# Side-chain substitutions in a minibinder against a Leptospiraceae phosphatase

A tryptophan in the target's last helix marks this binding site, flanked by a glutamate, a methionine and a glutamine, with an acidic loop nearby. The target is a protein-tyrosine-phosphatase from Leptospiraceae, and the binder has 88 residues. Nothing here is measured in the lab: structures are predicted, and each effect is judged by a computed score.

Target sequence: MERKIKVLFVCLGNICRSPAAEAVFRLLVNQANLSDRFEIDSAGTGSWHEGELADPRMRKTAKKHGIEMTHHARQIKKKDLEYYDYIFVMDGKNYFDVKHIANNQTEKNKIIKLRRFDDSVENEPDVPDPYYGDIRGFEEVWSIVSRSGKGVLEWIMQNSPECFQK

Starting binder: QPRVDFERMSPEERRAYRRYRRARRELVESGGGGSSRLRRREEEAFAGLSPENQAAAAANSARLDRVLDRISSASSRRRRRRRRRRRQ

In silico complex, binder last:
Amino acid sequence: MERKIKVLFVCLGNICRSPAAEAVFRLLVNQANLSDRFEIDSAGTGSWHEGELADPRMRKTAKKHGIEMTHHARQIKKKDLEYYDYIFVMDGKNYFDVKHIANNQTEKNKIIKLRRFDDSVENEPDVPDPYYGDIRGFEEVWSIVSRSGKGVLEWIMQNSPECFQK
Amino acid sequence: QPRVDFERMSPEERRAYRRYRRARRELVESGGGGSSRLRRREEEAFAGLSPENQAAAAANSARLDRVLDRISSASSRRRRRRRRRRRQ
């Protein structure tokens, strides 16, 4: 009945960080019994991996935590800036690239670095790109997006309390 | 319809808000049996918010706590089911 809150997670290739963040956030929302209030997706600033499943190492990491990652990579489009209410980017380069395709200040205001909501750090550091590292880097990303995902959910509920007043 | 105005917070107030939310989360995850140290941290962090944001945070805390409790409970059930499936 009520309008869904639309959330997009964005990284470079849409095969490691952003689809992990998407999958974790979807699980958290399900666990909170709020699935009917959210529409969740992820995208990449580049197009190199369009159509691909997430990196096998990220999928293996997610599976250890009980999650199957099924997202197929896609590139972010200008229309995503209009459509989504919140766009969470993984690093400063992602922020810059997404901001560059925004049409106005309202759209620019939707773009937020994910680790603003990681309560274990102070200054909104980047989510490290695990692609060129070992499996420890993938576990680190998983830990970061899990912690940040809880913060995002809490913050969205505080930022839009009228959407959750049933 | 009070809301926490994160955008108008100074960096110091944002840190206080994050500490407050972290303390609340820990209290919920401990099943309501949080330590006096944890409650003190919550109180100190809450005091760092503006009066307007204190009112908004307090008004929303029960709802957020229920959400966190659902997540914690669901996570525990998932871990137990996965362990049972692996043991055959």

The binder's opening loop and arginine-rich helix 1 face the target's Arg116, Asp119, Glu154 and Gln158. Binder helix 3 runs from the target's Met157 past Leu28, Gln31 and Ala32. Every substitution is made in the binder, and each step is compared with the current lead, initially the starting design. Below, three-letter names denote target residues unless assigned to the binder.

## Step 1

With glutamine 1 to arginine, arginine 22 to glutamine and glutamate 29 to histidine, computed binding goes down sharply. The original side chains bonded to Gln165, the Asp119 backbone and Lys150, respectively. Removing charges that complement Asp119 and Lys150 may be costly, but the variant has no reliable pose in which to check.

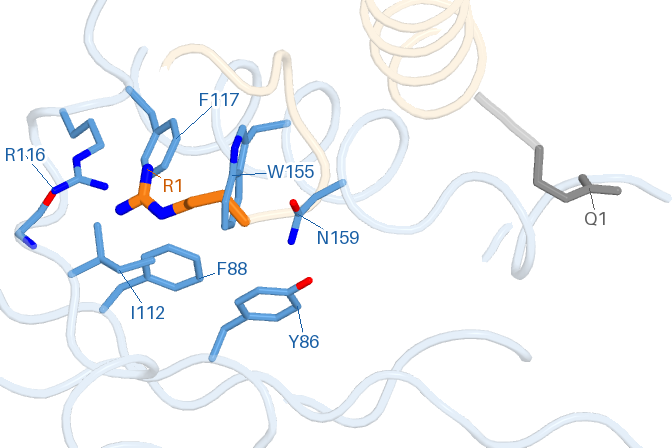
Glutamine 1 to arginine, overlaid on the earlier pose near Arg116, Trp155 and Asn159, with the old side chain gray, the new one orange and target residues blue. Dashes in these pictures mark polar contacts in a single prediction; only those that persist from model to model count as bonds in the text.

## Step 2

Asparagine 60 to valine, arginine 70 to glutamine and isoleucine 71 to alanine are predicted to diminish binding greatly. In helix 3, position 60 rested on Gln158, position 70 bonded to the Ala32 backbone, and position 71 covered Leu28, Gln31 and Ala32. Alanine probably cannot fill that largely nonpolar patch, though no dependable complex emerges.

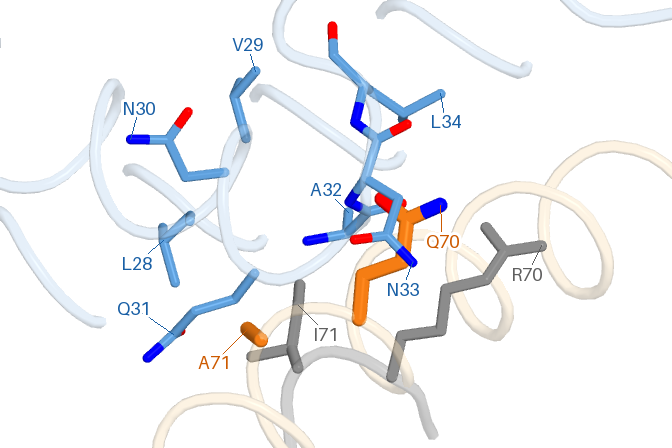
Isoleucine 71 to alanine and arginine 70 to glutamine, overlaid on the earlier pose beside Leu28, Ala32 and Asn33.

## Step 3

The pairing of isoleucine 71 to serine and arginine 78 to histidine is far inferior by the score, and its placement is uncertain. Small, polar serine seems ill suited to the Leu28 patch. Histidine may also fall short of Leu27 and the Gly66 backbone, which the arginine reached.

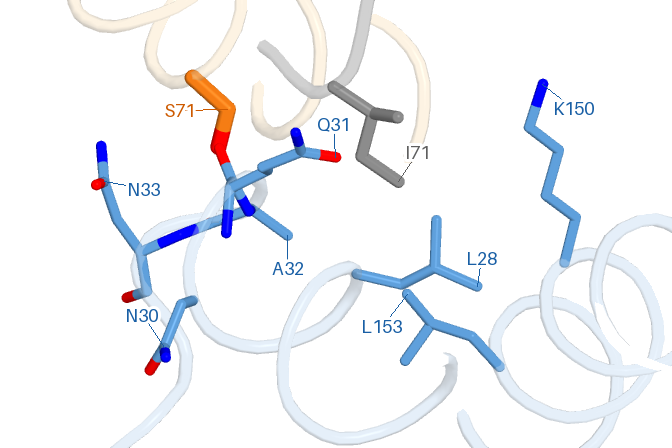
Isoleucine 71 to serine, overlaid on the earlier pose near Leu28, Gln31 and Ala32.

## Step 4

Serine 72 to alanine and serine 75 to glutamate are predicted to boost binding, and this variant becomes the current lead. Position 72 makes no lasting target contact, although alanine generally stabilizes helices. Glutamate keeps the serine's hydrogen bond to Gln31, while binder Arg18 gains packing on Asp119. Neither substitution can be credited alone.

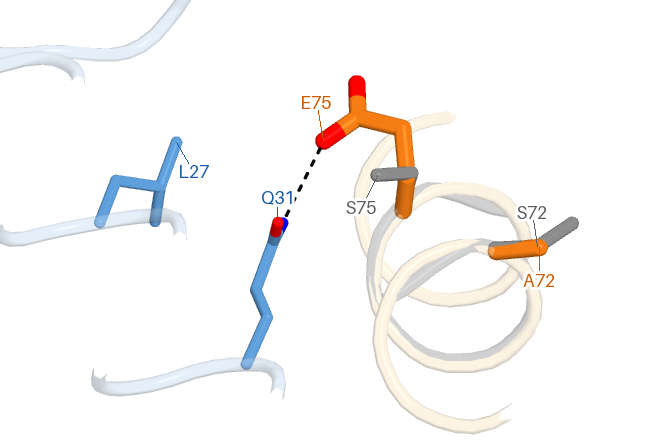
Serine 75 to glutamate and serine 72 to alanine, with Leu27 and Gln31.

## Step 5

After valine 4 to isoleucine, glutamate 7 to alanine and arginine 86 to glutamine, computed binding holds steady, so the current lead stays. In the opening loop, isoleucine adds packing on Trp155 and backbone hydrogen bonds, while alanine gives up the salt bridge to Arg116. These effects may cancel. Position 86 loses only a faint contact with Lys64.

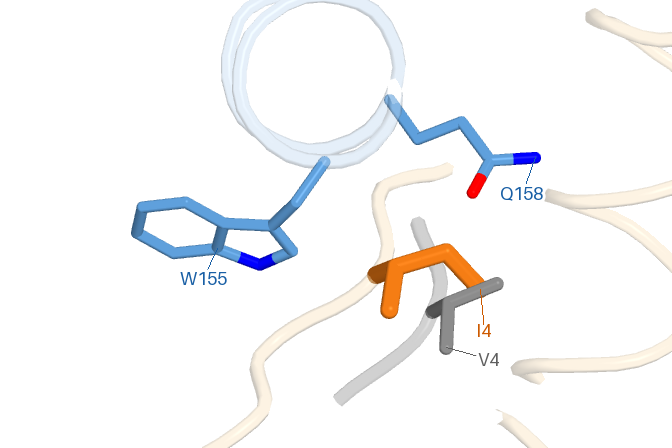
Valine 4 to isoleucine beside Trp155 and Gln158.

## Step 6

Arginine 18 to methionine, arginine 21 to glutamine and arginine 78 to alanine give a design inferior by the score. Position 18 loses hydrogen bonds to the Arg116 and Glu122 backbones, position 21 trades its Glu154 salt bridge for packing on Gln158, and position 78 leaves the target. The binder shifts, plausibly because several polar anchors disappear together.

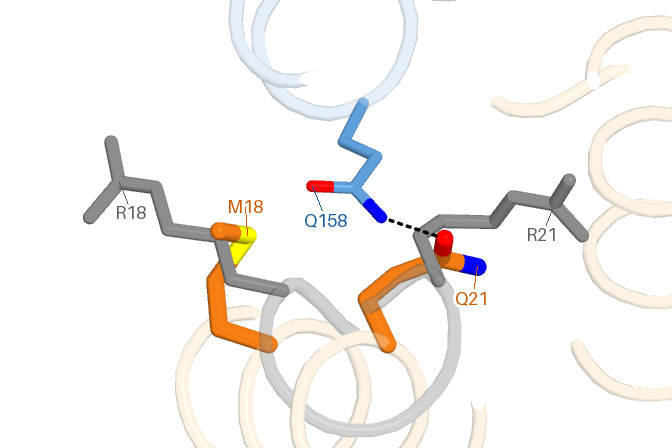
Arginine 18 to methionine and arginine 21 to glutamine near Gln158, with the old binder overlaid on the new pose.

## Step 7

With phenylalanine 6 to tryptophan and alanine 57 to isoleucine, computed binding goes up, and both enter the current lead. Either ring packs on Arg116, but the larger indole may suit its flat, charged end better. Position 57 still only grazes Gln158. Elsewhere, binder Val4 gains backbone hydrogen bonds and binder Tyr17 meets Trp155, while binder Arg3 loses its Glu162 salt bridge.

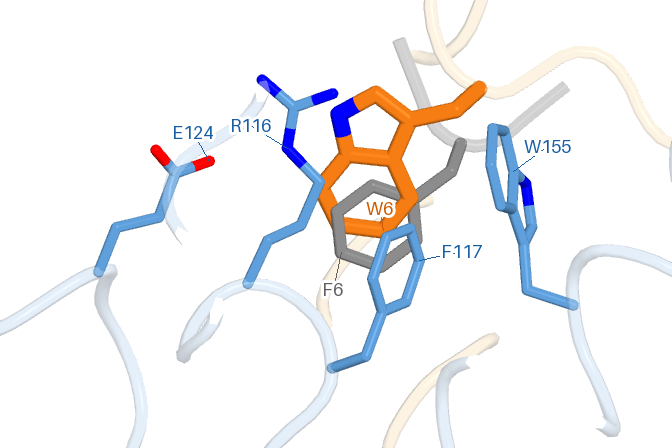
Phenylalanine 6 to tryptophan among Arg116, Phe117, Glu124 and Trp155.

## Step 8

Asparagine 60 to methionine and arginine 63 to isoleucine leave predicted binding level and are not kept. Methionine turns a marginal contact into packing on Met157, Pro161 and Gln165. Isoleucine rests on Gln165 but gives up the arginine's contacts with Met157 and Phe164, possibly offsetting that gain.

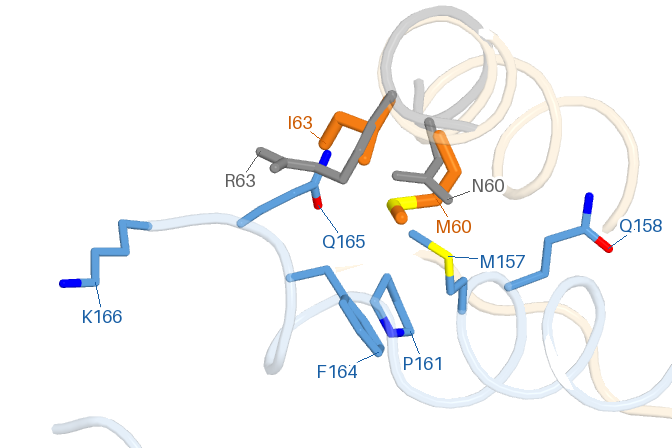
Arginine 63 to isoleucine and asparagine 60 to methionine near Met157, Pro161, Phe164 and Gln165.

## Step 9

Together, arginine 18 to alanine and glutamate 75 to valine are predicted to diminish binding. Alanine touches Glu122 but cannot replace the arginine's hydrogen bonds to the target backbone. Valine barely reaches Gln31 and loses the salt bridge that glutamate makes with Lys150 in the current lead. Either polar loss could account for the decline.

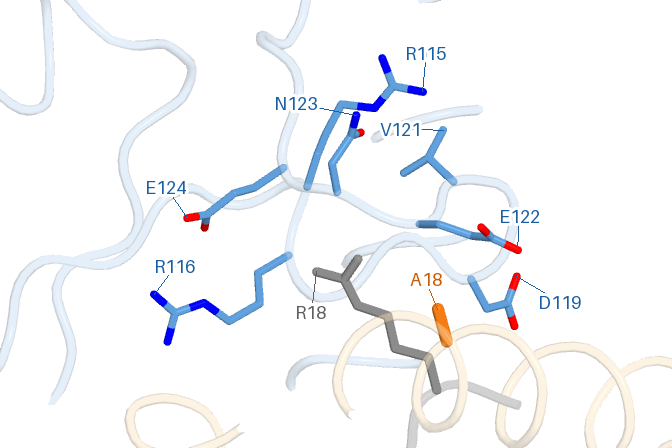
Arginine 18 to alanine beside Arg116, Asp119 and Glu122.

## Step 10

Arginine 63 to valine with arginine 78 to glutamine is equivalent by the score, and the current lead stands. Both shorter side chains lose backbone hydrogen bonds, to Phe164 and to His65 and Gly66 respectively, and now only skim the target. These contacts at the edges of the site appear dispensable.

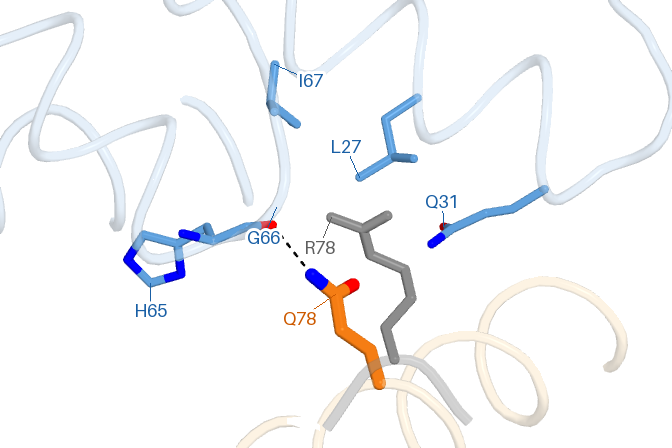
Arginine 78 to glutamine near Leu27, Gln31, His65 and Gly66.

## Step 11

On changing glutamine 1 to phenylalanine and isoleucine 71 to asparagine, computed binding goes down steeply, with no trustworthy pose. The glutamine lay against Pro161. Polar asparagine is probably a poor cover for Leu28 and Ala32, consistent with steps 2 and 3, although position 71 never changes alone.

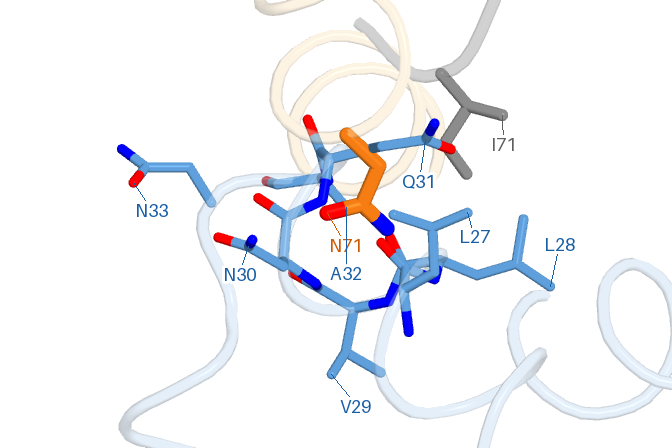
Isoleucine 71 to asparagine, overlaid on the earlier pose near Leu28, Gln31 and Ala32.

## Step 12

Arginine 21 to glutamate and leucine 64 to histidine are predicted to diminish binding severely. The arginine bonded to the Gly151 backbone, and the leucine lay across Glu154 and Gln158. Glutamate could be repelled by Asp119 and Glu154, and histidine may pack less readily than leucine. The complex is too uncertain to distinguish these explanations.

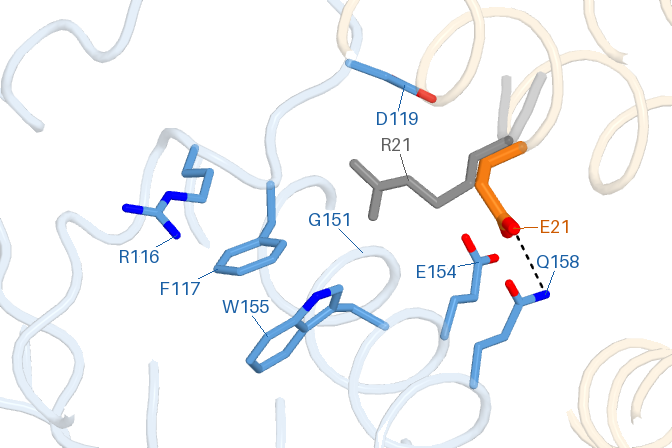
Arginine 21 to glutamate near Asp119, Gly151, Glu154 and Trp155.

## Step 13

The combination of alanine 23 to leucine, asparagine 60 to methionine and leucine 64 to methionine is superior by the score and becomes the current lead. Position 23 stays clear of the target. Binder Met60 packs on Met157 and Pro161, while binder Met64 adds Met157 to the leucine's contacts. These flexible, nonpolar chains may cover the target helix well enough to outweigh the lost salt bridge between binder Glu29 and Lys150. Methionine at 60 brought no net gain in step 8, so its own share is unclear.

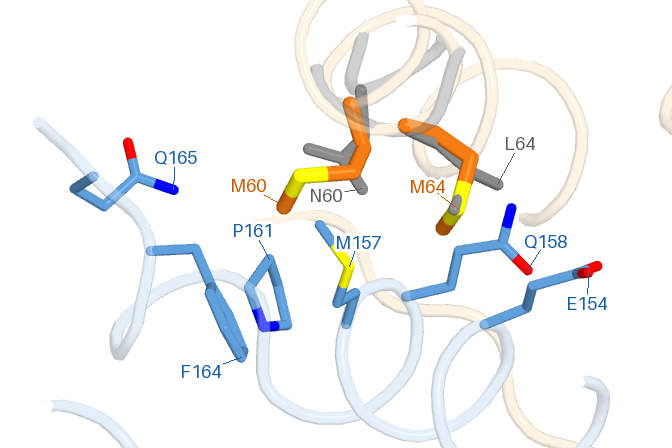
Leucine 64 to methionine and asparagine 60 to methionine against Glu154, Met157, Gln158 and Pro161.

## Step 14

Glutamate 7 to aspartate and arginine 63 to isoleucine leave computed binding essentially unchanged, and neither is retained. Aspartate keeps the charge but seems too short for the Arg116 salt bridge. Position 63 only brushes Met157 and Phe164 with either side chain.

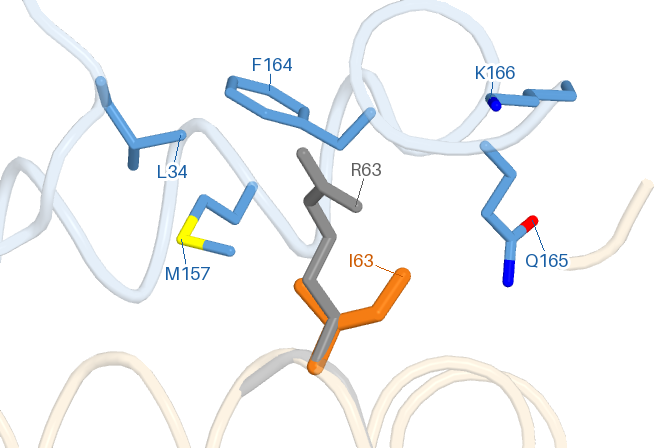
Arginine 63 to isoleucine near Met157, Phe164 and Gln165.

## Step 15

Glutamate 7 to aspartate, now with arginine 78 to glutamine, ties with the current lead by the score and is set aside. The Arg116 salt bridge again disappears without evident cost. Glutamine replaces the arginine's faint contacts with a hydrogen bond to the His65 backbone.

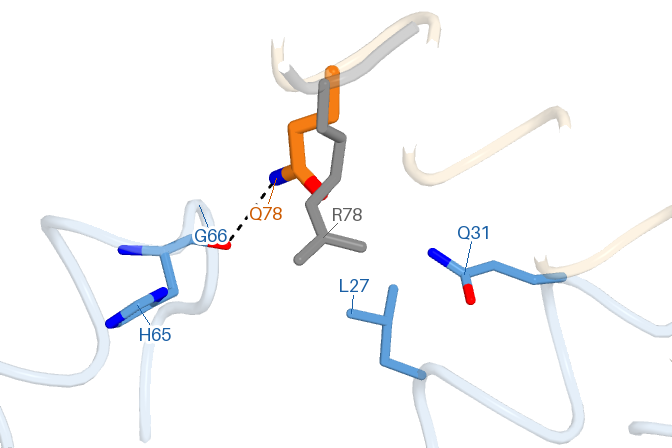
Arginine 78 to glutamine beside Leu27, Gln31, His65 and Gly66.

## Step 16

With serine 61 to alanine, arginine 63 to isoleucine and arginine 78 to glutamine, predicted binding is flat, and the current lead remains. Position 61 has no steady partner, isoleucine settles on Gln165, and position 78 stays marginal. Neither positive charge seems necessary.

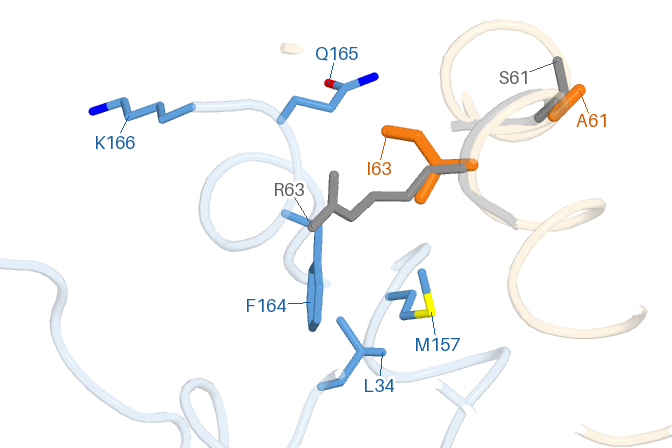
Arginine 63 to isoleucine and serine 61 to alanine, with Met157, Phe164 and Gln165.

## Step 17

Arginine 63 to isoleucine and serine 76 to alanine are predicted to make little difference and are not carried forward. Isoleucine again packs on Gln165, near the target's C terminus, where extra contact appears to count for little. Position 76 remains off the interface.

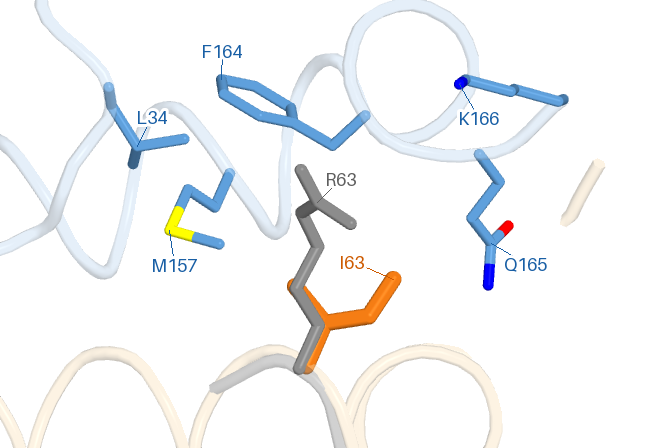
Arginine 63 to isoleucine near Phe164, Gln165 and Lys166.

## Step 18

For tryptophan 6 to tyrosine, arginine 18 to tyrosine and arginine 78 to phenylalanine, computed binding goes down markedly. Position 6 still packs on Arg116, and phenylalanine lies on His65 and Gly66. Tyrosine at 18 keeps the hydrogen bond to the Arg116 backbone but loses those to Val121 and Asn123, along with packing on Asp119. A neutral ring probably suits this acidic loop less than arginine does, though the other substitutions may contribute.

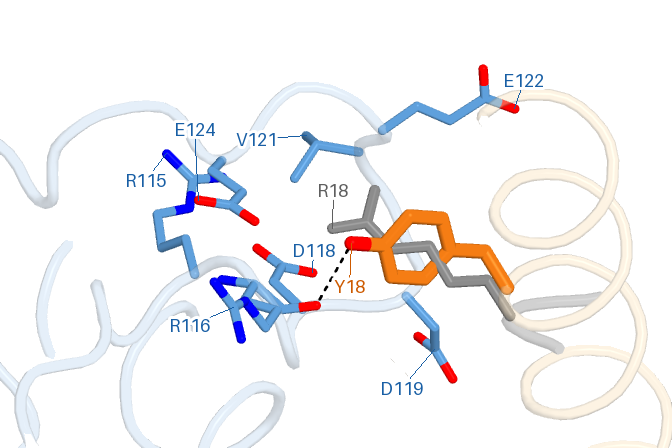
Arginine 18 to tyrosine beside Arg116, Asp119, Val121 and Glu122.

## What the predictions favor

The best design is that of step 13, which also carries the substitutions of steps 4 and 7. It is far superior to the start by the score, and its interface is predicted with confidence.

Final binder: QPRVDWERMSPEERRAYRRYRRLRRELVESGGGGSSRLRRREEEAFAGLSPENQAAIAAMSARMDRVLDRIASAESRRRRRRRRRRRQ

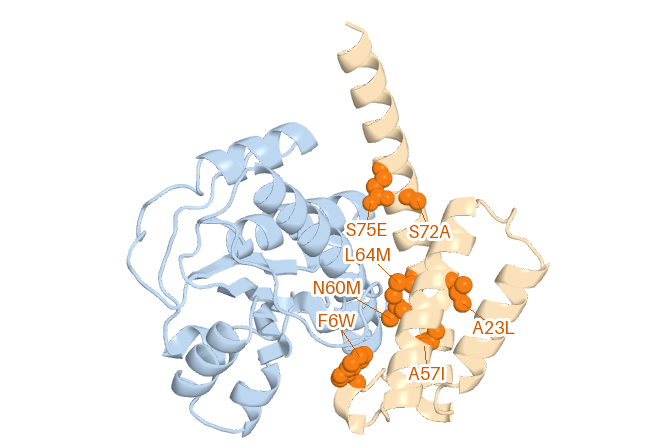
The final complex, with the target pale blue, the binder pale orange and side chains that differ from the start as orange spheres.

Because substitutions come in groups, preferences at single positions are inferences. On helix 1, the predictions favor arginines at binder positions 18, 21, 22 and 25, facing the Asp119 loop and Glu154. In the opening loop, they favor tryptophan at 6 against Arg116. Helix 3 does best with methionines at 60 and 64 over Met157, a bulky nonpolar residue such as isoleucine at 71 over Leu28 and Ala32, and glutamate at 75 opposite Lys150.

Binder positions 7 and 63 tolerate change, and 78 accepts glutamine. The predictions argue against small or polar side chains at 71, loss of arginine at 18, and neutral or acidic replacements for the arginines facing Asp119 and Glu154.